# Side-chain choices in a minibinder for Corallococcus protein Oar

A loop valine stood out in the binding site on protein Oar from Corallococcus, because side chains from two helices of a 91-residue minibinder converged on it. Beside it lay strands bearing valines, threonines and acidic residues, and farther along was a short, largely hydrophobic helix.

Target sequence: MRFLFHALPLLGVLLASAPTSARSDSAIFGTVIDVVTRKPMGDVVISLTSPSLQKNEEVTTTDAQGNFRIGHLPPGQYTLRVEFVAYRMYQREDLQLREGRSLRARVELAPEPDQSLIEFIGH

Starting binder sequence: MSEEEVEEVVRPNQDRLERAIEKFIYDSLTGDPREAQREFIEEAKRIHREMVRLARENPDFASDVIIVIRDQNRQILAALRFVAALMAALQ

A model of the two together, with the target as the first chain:
């Protein structure tokens, strides 16, 4: 079944905690799809910020199947930001990463609403 | 990798984005803002794809290039919002 209706951009990031491998390294990983087309989105910028990070920030991009992974994360509280050109930024605060645990995110991005504002037809 | 080396690699695409934003504003004020927006978004996507290619081809600076991509995407959103607000104010 489909995720949420694409007119509701506040829809859920489904986060599920999963045990990691024997290394006990914590990761945040997941997928990004376009909420309108339901297709996976490649080349999406993923950012994690946390006081627990030495550089305060870790970044990556999604692959062609919309997958991303940032591993070797210290435990702590994280903010996830997901950004793509001409799309509304998705942000989720208050991600609690426990030692030896990983978080899975399923992110749905919506086109930036300002793209439709230029029409001016129904003001 | 040094900040100078990252800047050299990304500078052509940053200059390209600056020109694209200037053109977008100009075309919106002097022509059809819907057409200007479509052209800007397509150019922004071309710049984005090129920047991701640079990150993948240069693994030693990939994280630094990705940070620039993020900043560019924020500039792109700001430009879209600015022109939308400008067009609304001119009604």
């Amino acid at each position: 079944m489909r995720f949420l209706f694409h007119a509701l951009p506040l829809l859920g990031v489904l986060l599920a905690s999963a045990p990691t491998s024997a290394r006990s390294d914590s990761a945040i990983f997941g997928t990004v799809i376009d909420v309108v087309t339901r297709k996976p989105m490649g080349d999406v910028v993923i950012s994690l910020t946390s006081p627990s990070l030495q550089k305060n920030e870790e970044v990556t991009t999604t692959d062609a199947q919309g997958n991303f992974r940032i591993g070797h994360l210290p435990p702590g509280q994280y903010t996830l930001r997901v950004e793509f050109v001409a799309y509304r930024m998705y942000q989720r605060e208050d991600l609690q990463l426990r030692e030896g645990r990983s978080l899975r995110a399923r992110v749905e991005l919506a086109p930036e609403p300002d793209q439709s504002l230029i029409e001016f037809i129904g003001h | 990798m040094s900040e100078e080396e990252v800047e050299e690699v990304v500078r052509p695409n940053q200059d390209r984005l600056e020109r694209a934003i200037e053109k977008f504003i100009y075309d919106s004020l002097t022509g059809d803002p819907r057409e200007a927006q479509r052209e800007f978004i397509e150019e922004a996507k071309r710049i984005h794809r090129e920047m991701v290619r640079l990150a993948r081809e240069n693994p030693d600076f990939a994280s630094d290039v990705i940070i620039v991509i993020r900043d560019q995407n924020r500039q792109i959103l700001a430009a879209l919002r600015f022109v939308a607000a400008l067009m609304a104010a001119l009604q």

All structures and binding effects described here were computed, not measured. The binder's second and third helices met at that valine, target Val85, and extended to the strands and short helix on either side. Each round made one or two substitutions in the current lead, the best binder up to that point, and was judged against it.

## The second helix and the Val85 loop

Round 1 combined Arg34Lys and His48Thr. In the starting binder, Arg34 rested against target Ile118, while His48 hydrogen-bonded to the backbone of target Asp43 and lay against Phe84 and Val85. The variant was predicted to outperform the start by a wide margin and became the current lead. Lys34 had no lasting partner and Thr48 only grazed target Asp43 and Val85, but binder Gln37 now reached target Leu117, and binder Asn73 reached target Phe84. This round alone could not apportion the gain.

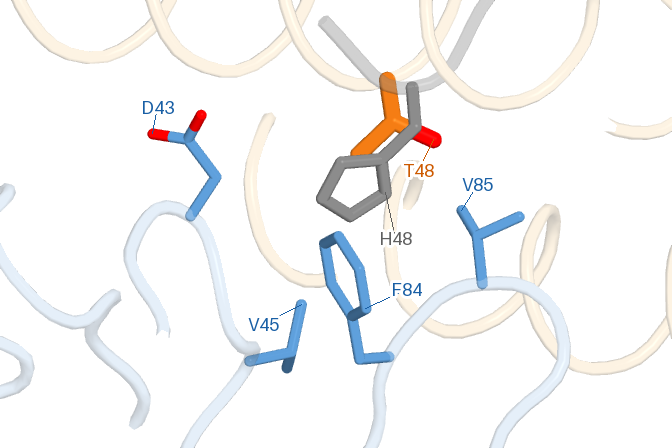
Binder His48Thr, with the old side chain in gray, the new one in orange, and target Asp43, Val45, Phe84 and Val85 in blue. Throughout, dashed lines are the polar contacts of just the one model drawn; the discussion ignores those that don't recur across predictions.

Round 2 made Thr48His alone, replacing the threonine that sat lightly by target Asp43 and Val85. The modelled interface was worse than that of the current lead, so threonine stayed. Histidine recovered its hydrogen bond and packing, but binder Asn73 lost target Phe84. The ring may have kept neighboring residues from settling against the loop, a cost that its own contacts did not repay.

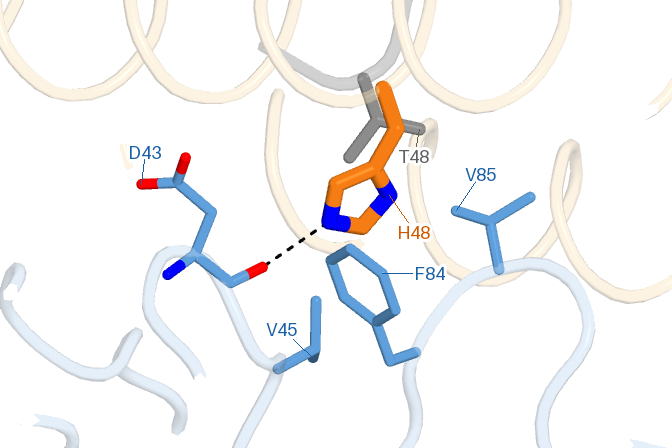
Binder Thr48His beside target Asp43, Val45, Phe84 and Val85.

## The target's strands and short helix

Round 3 paired Gln37Tyr with Arg70Ser. Gln37 had touched target Leu117 and Ile118, while Arg70 lay across target Val45 and Glu83 and formed a salt bridge with Glu57. The predicted grip was looser than before, and the pair was dropped. The binder shifted, with Tyr37 meeting target Phe120 and Ile121 and Ser70 hydrogen-bonding to target Glu83. Losing arginine's reach and charge was a plausible cause, although the tyrosine could also have contributed.

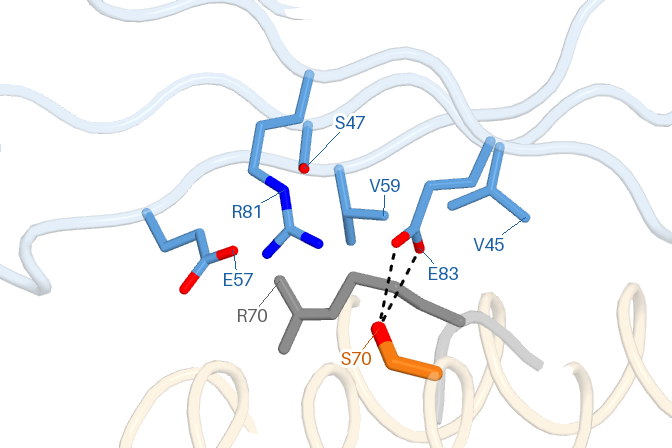
Binder Arg70Ser with target Val45, Ser47, Glu57, Val59, Arg81 and Glu83.

Round 4 introduced Ile69Thr in the third helix, where isoleucine had leaned on target Val45. Computed binding surpassed that of the current lead, and Thr69 was carried forward with Lys34 and Thr48. Threonine kept the Val45 contact; elsewhere, binder Pro33 gained target Ile118 and binder Gln37 lost target Leu117. Threonine is branched like isoleucine but smaller, so it may have fitted more easily against the strand.

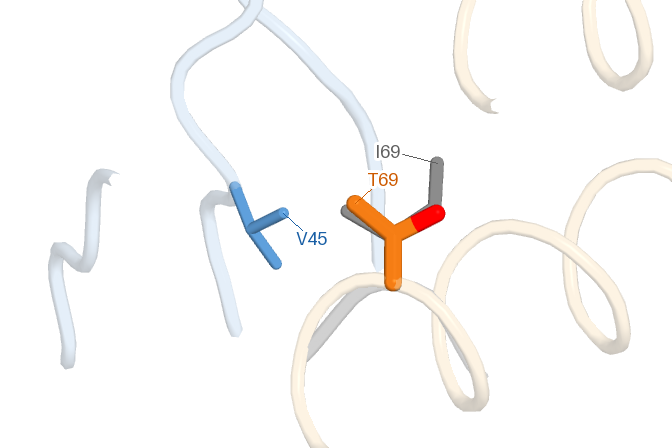
Binder Ile69Thr next to target Val45.

Round 5 applied Lys34Arg to a lysine that only brushed target Glu119. The substitution appeared unfavorable to predicted binding, and lysine was retained. Arginine made a similarly faint contact, with target Ile118. Both side chains are positive and neither was closely engaged, so the contacts did not explain the difference.

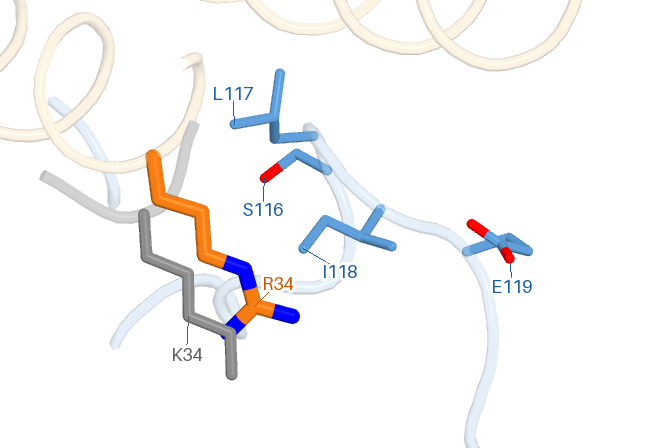
Binder Lys34Arg near target Ser116, Leu117, Ile118 and Glu119.

Round 6 placed Thr69Phe at the position facing target Val45. The predicted outcome was a large loss of affinity, and Thr69 remained. The ring touched target Val45 and Glu83, but binder Arg56 lost its hydrogen bond to the backbone of target Thr62, and binder Pro33 and Ile41 parted from target Ile118 and Ala86, respectively. Threonine, isoleucine and phenylalanine thus ranked from smallest to largest, suggesting that bulk here disturbed the fit elsewhere.

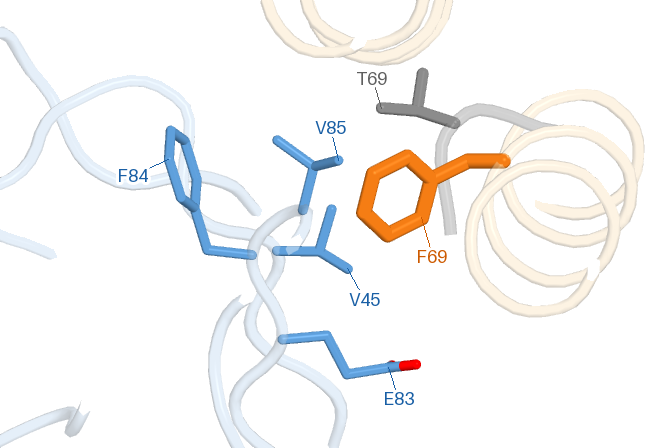
Binder Thr69Phe with target Val45, Glu83, Phe84 and Val85.

## The loops bearing Glu112 and Phe84

Round 7 tested Arg81Asn on a binder arginine that formed a salt bridge with target Glu112. The variant was predicted to underperform the current lead and was set aside. Asn81 merely skimmed target Ser116 and Leu117, and binder Leu77 lost target Ala86. A short, neutral amide probably could not replace a long, positive side chain opposite the glutamate.

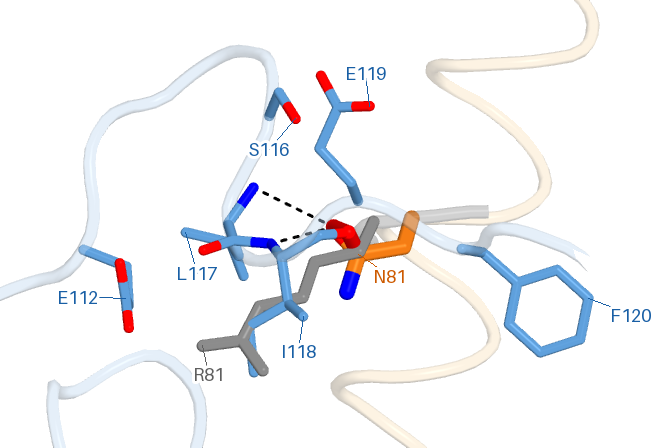
Binder Arg81Asn with target Glu112 and the stretch from Ser116 to Phe120.

Round 8 brought Lys34Arg and Thr48His together. Lys34 had lain at the fringe of target Glu119, and Thr48 at the fringe of target Asp43, Phe84 and Val85. The modelled interface was far worse than that of the current lead, and neither substitution was kept. Arg34 grazed target Ile118 and His48 again bonded to the backbone of target Asp43. However, binder Thr69 and Arg70 lost target Val45, and binder Asn73 lost target Phe84. Each substitution had been unfavorable alone, and their costs seemed to accumulate.

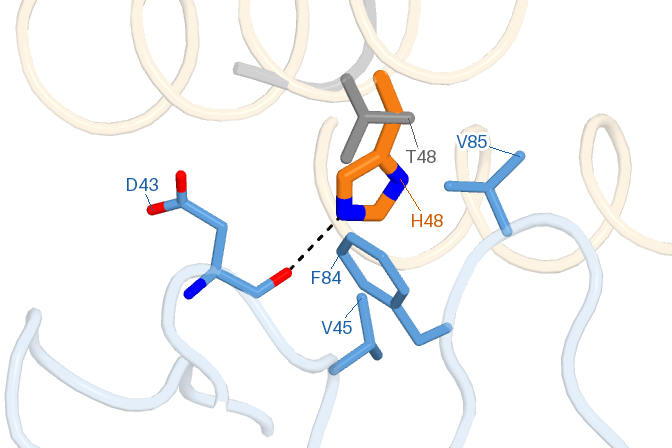
Binder Thr48His among target Asp43, Val45, Phe84 and Val85.

Round 9 made Arg81Thr at the binder's salt bridge to target Glu112. The computed hold on the target was looser, so arginine stayed. Thr81 found no stable partner, and contacts with target Phe84, Ala86 and Ile118 were lost elsewhere. Two different neutral replacements had now behaved alike, supporting the inference that arginine's charge and length mattered here.

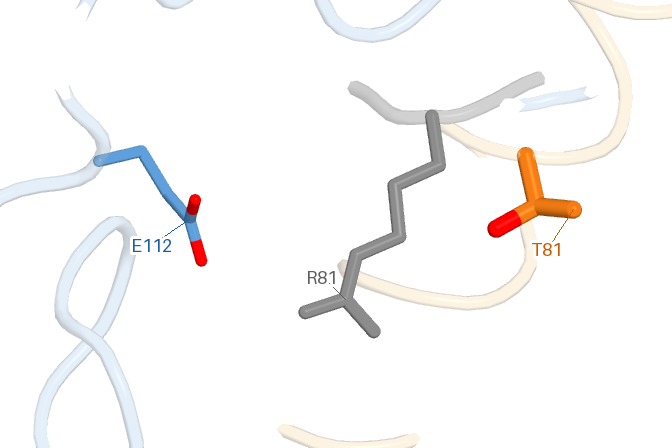
Binder Arg81Thr opposite target Glu112.

## The strand surface around Val45 and Glu83

Round 10 joined Thr48Tyr to Arg74Lys. Thr48 had lightly touched target Asp43, Phe84 and Val85, and Arg74 had formed a salt bridge with target Glu83. Predicted binding trailed far behind that of the current lead, which was retained. Tyr48 pressed against the threonine's former neighbors and hydrogen-bonded to the Asp43 backbone, while Lys74 made no persistent contact. Binder Ile67 and Thr69 lost target Val59 and Val45, respectively. A ring at position 48, the missing salt bridge, or both could have been responsible.

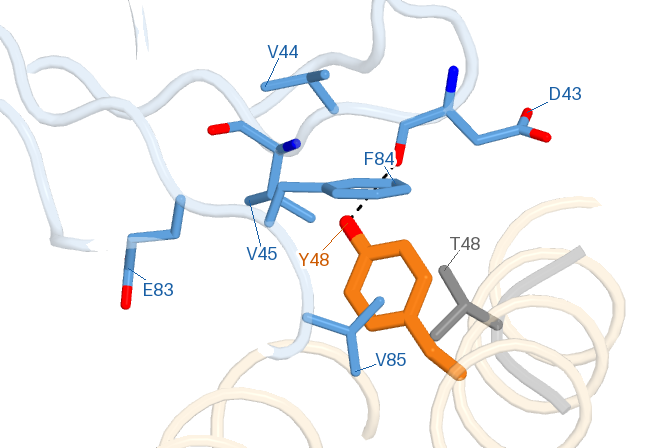
Binder Thr48Tyr with target Asp43 to Val45 and Glu83 to Val85.

Round 11 combined Arg70Lys and Leu80Ile. Arg70 had covered target Val45 and Glu83, hydrogen-bonded to Ser47 and paired with Glu57; Leu80 had touched target Ala86. In the prediction, the pair was strongly unfavorable to binding, and it was dropped. Lys70 kept target Val45 and Glu57 but lost Ser47 and Glu83, while Ile80 met target Leu117. Lysine preserves arginine's charge without its broad hydrogen-bonding head, which may have mattered, though neither substitution was tested alone.

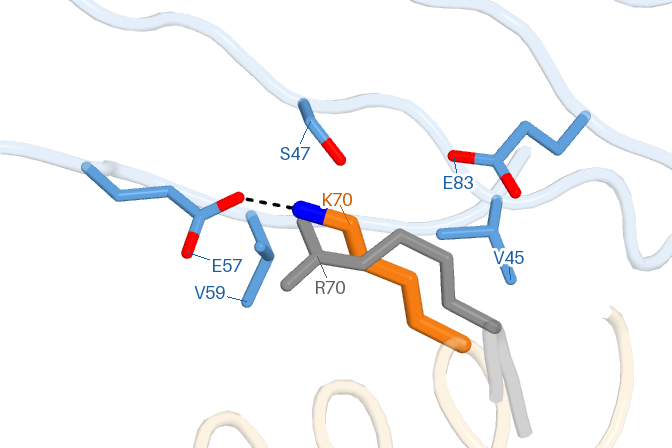
Binder Arg70Lys with target Val45, Ser47, Glu57, Val59 and Glu83.

Round 12 introduced Ile66Tyr where isoleucine had nestled among target Val45, Val59, Thr60 and Thr61. A large loss of affinity was predicted, and Ile66 remained. Tyrosine still touched target Val59, Thr60 and Thr61 but no longer Val45. Its long, flat ring and polar tip probably suited this patch less well than a compact, branched hydrocarbon.

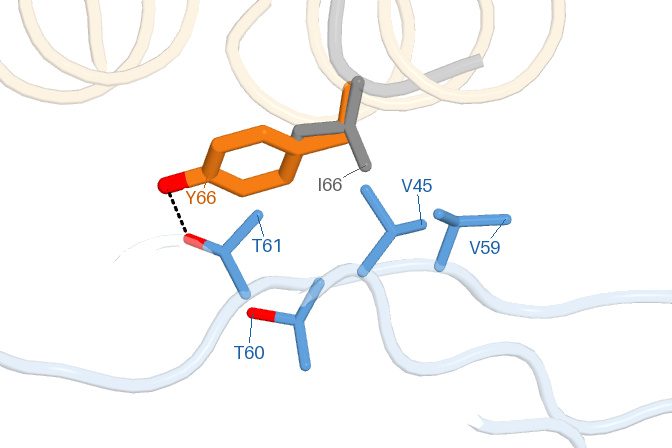
Binder Ile66Tyr against target Val45, Val59, Thr60 and Thr61.

## The central loop and its flanks

Round 13 made Leu77Tyr at a leucine that contacted target Ala86 and Glu112. The variant was expected to underperform the current lead and was not kept. Tyr77 made no lasting contact, and binder Asn73 and Leu80 lost target Phe84 and Ala86, respectively. The ring apparently could not occupy the space that leucine had filled.

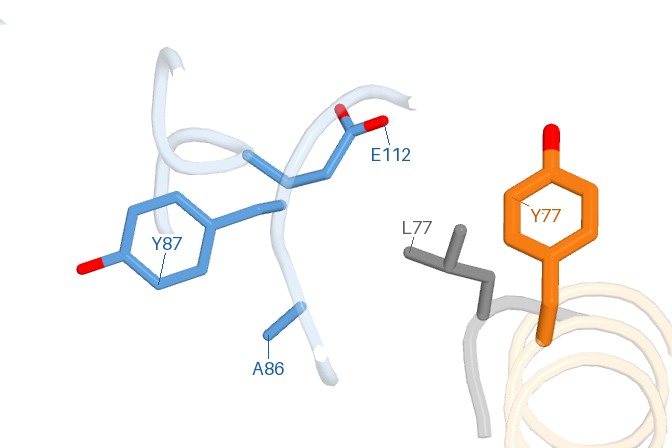
Binder Leu77Tyr near target Ala86, Tyr87 and Glu112.

Round 14 paired Lys34Arg with Ala44Leu. Lys34 had scarcely reached target Glu119, and Ala44 was equally marginal at target Val85. The modelled interface was about equal to that of the current lead, which stayed in place. Arg34 brushed target Ile118 and Glu119, while Leu44 settled against target Val85. Because Lys34Arg alone had been unfavorable, the added leucine packing may have offset its cost, but Ala44Leu was not tried by itself.

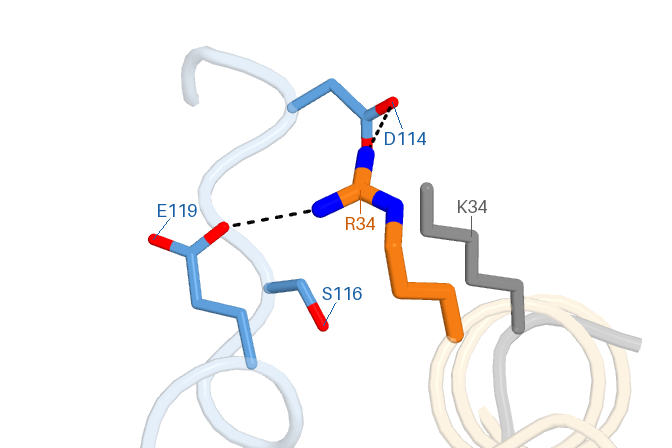
Binder Lys34Arg near target Asp114, Ser116 and Glu119.

Round 15 combined Arg49Asn and Arg56Ser. Arg49 had only grazed target Asp43, whereas Arg56 formed a salt bridge with it and a hydrogen bond to the backbone of target Thr62. The predicted grip was much looser, and both arginines were retained. Asn49 remained a marginal contact, Ser56 had no stable partner, and the binder moved on the target. The loss of Arg56 seemed the likelier cause, although the paired substitutions left this unproven.

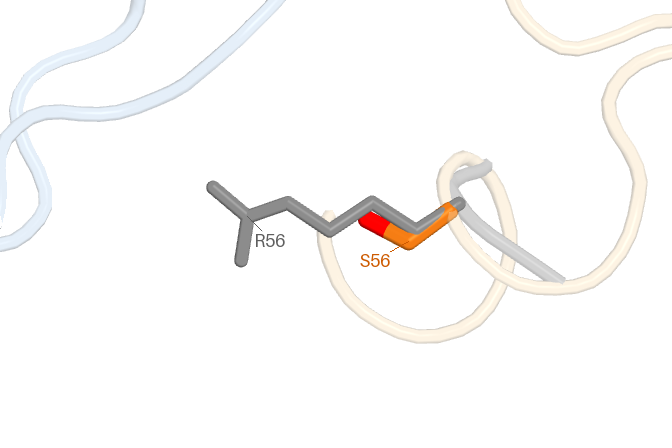
Binder Arg56Ser, with the old binder superimposed on the new pose and no target residue near enough to be drawn.

Round 16 tested Ile76Val on an isoleucine that rested against target Val85. Computed binding resembled that of the current lead, so Ile76 stayed. Valine preserved the contact, and binder Thr48 also engaged target Val85, while binder Pro33 lost target Ile118. Either branched hydrophobic side chain seemed adequate here.

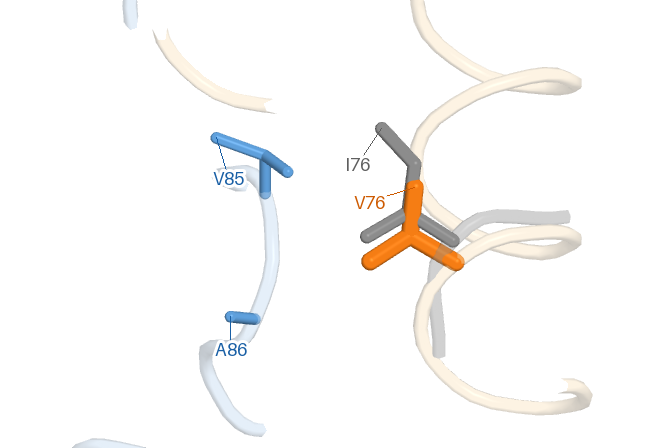
Binder Ile76Val beside target Val85 and Ala86.

Round 17 made Asn73Asp at an asparagine lying against target Phe84 and Val85. The substitution appeared highly unfavorable to predicted binding and was rejected. Asp73 sat close to the like charge of target Glu83, the binder shifted, and binder Ile67 and Thr69 lost their contacts with the target's strands. Since aspartate and asparagine have nearly the same shape, electrostatic repulsion was the likely reason.

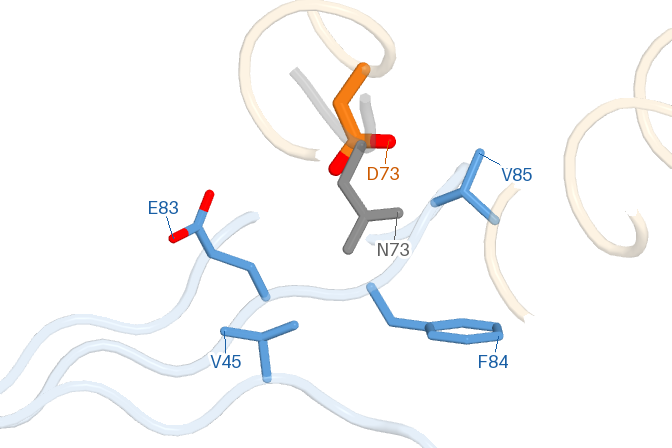
Binder Asn73Asp with target Val45, Glu83, Phe84 and Val85.

## The interface as a whole

The best design was the variant from round 4, carrying Arg34Lys, His48Thr and Ile69Thr. Its predicted binding was far better than that of the start, and its interface was modelled with confidence.

Final binder sequence: MSEEEVEEVVRPNQDRLERAIEKFIYDSLTGDPKEAQREFIEEAKRITREMVRLARENPDFASDVIIVTRDQNRQILAALRFVAALMAALQ

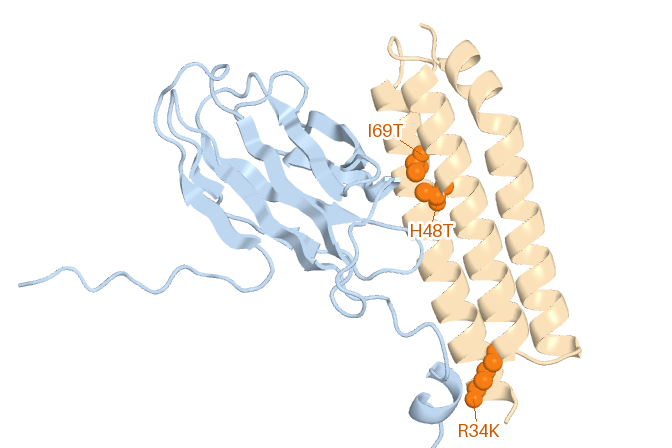
The final complex, with the target in pale blue, the binder in pale orange, and the side chains that differ from the start as orange spheres.

The predictions favored a binder that combined compact packing with long, positive side chains facing the target's acids. Binder Arg56, Arg70, Arg74 and Arg81 paired with target Asp43, Glu57, Glu83 and Glu112, respectively, although only Arg81 was tested in isolation. For packing, they favored binder Ile66 on the target's strands, Leu77 against target Ala86, and isoleucine or valine at binder position 76 against target Val85. Neutral Asn73 suited the binder surface beside target Glu83, and lysine was preferred to arginine at binder position 34 for no evident structural reason.

Small threonines were favored at binder positions 48 and 69, even though larger residues could touch more of the target. The features to avoid, according to the predictions, were aromatic rings at binder positions 48, 66, 69 and 77, a negative charge at position 73, and shorter replacements for the arginines that reached the target's acidic side chains.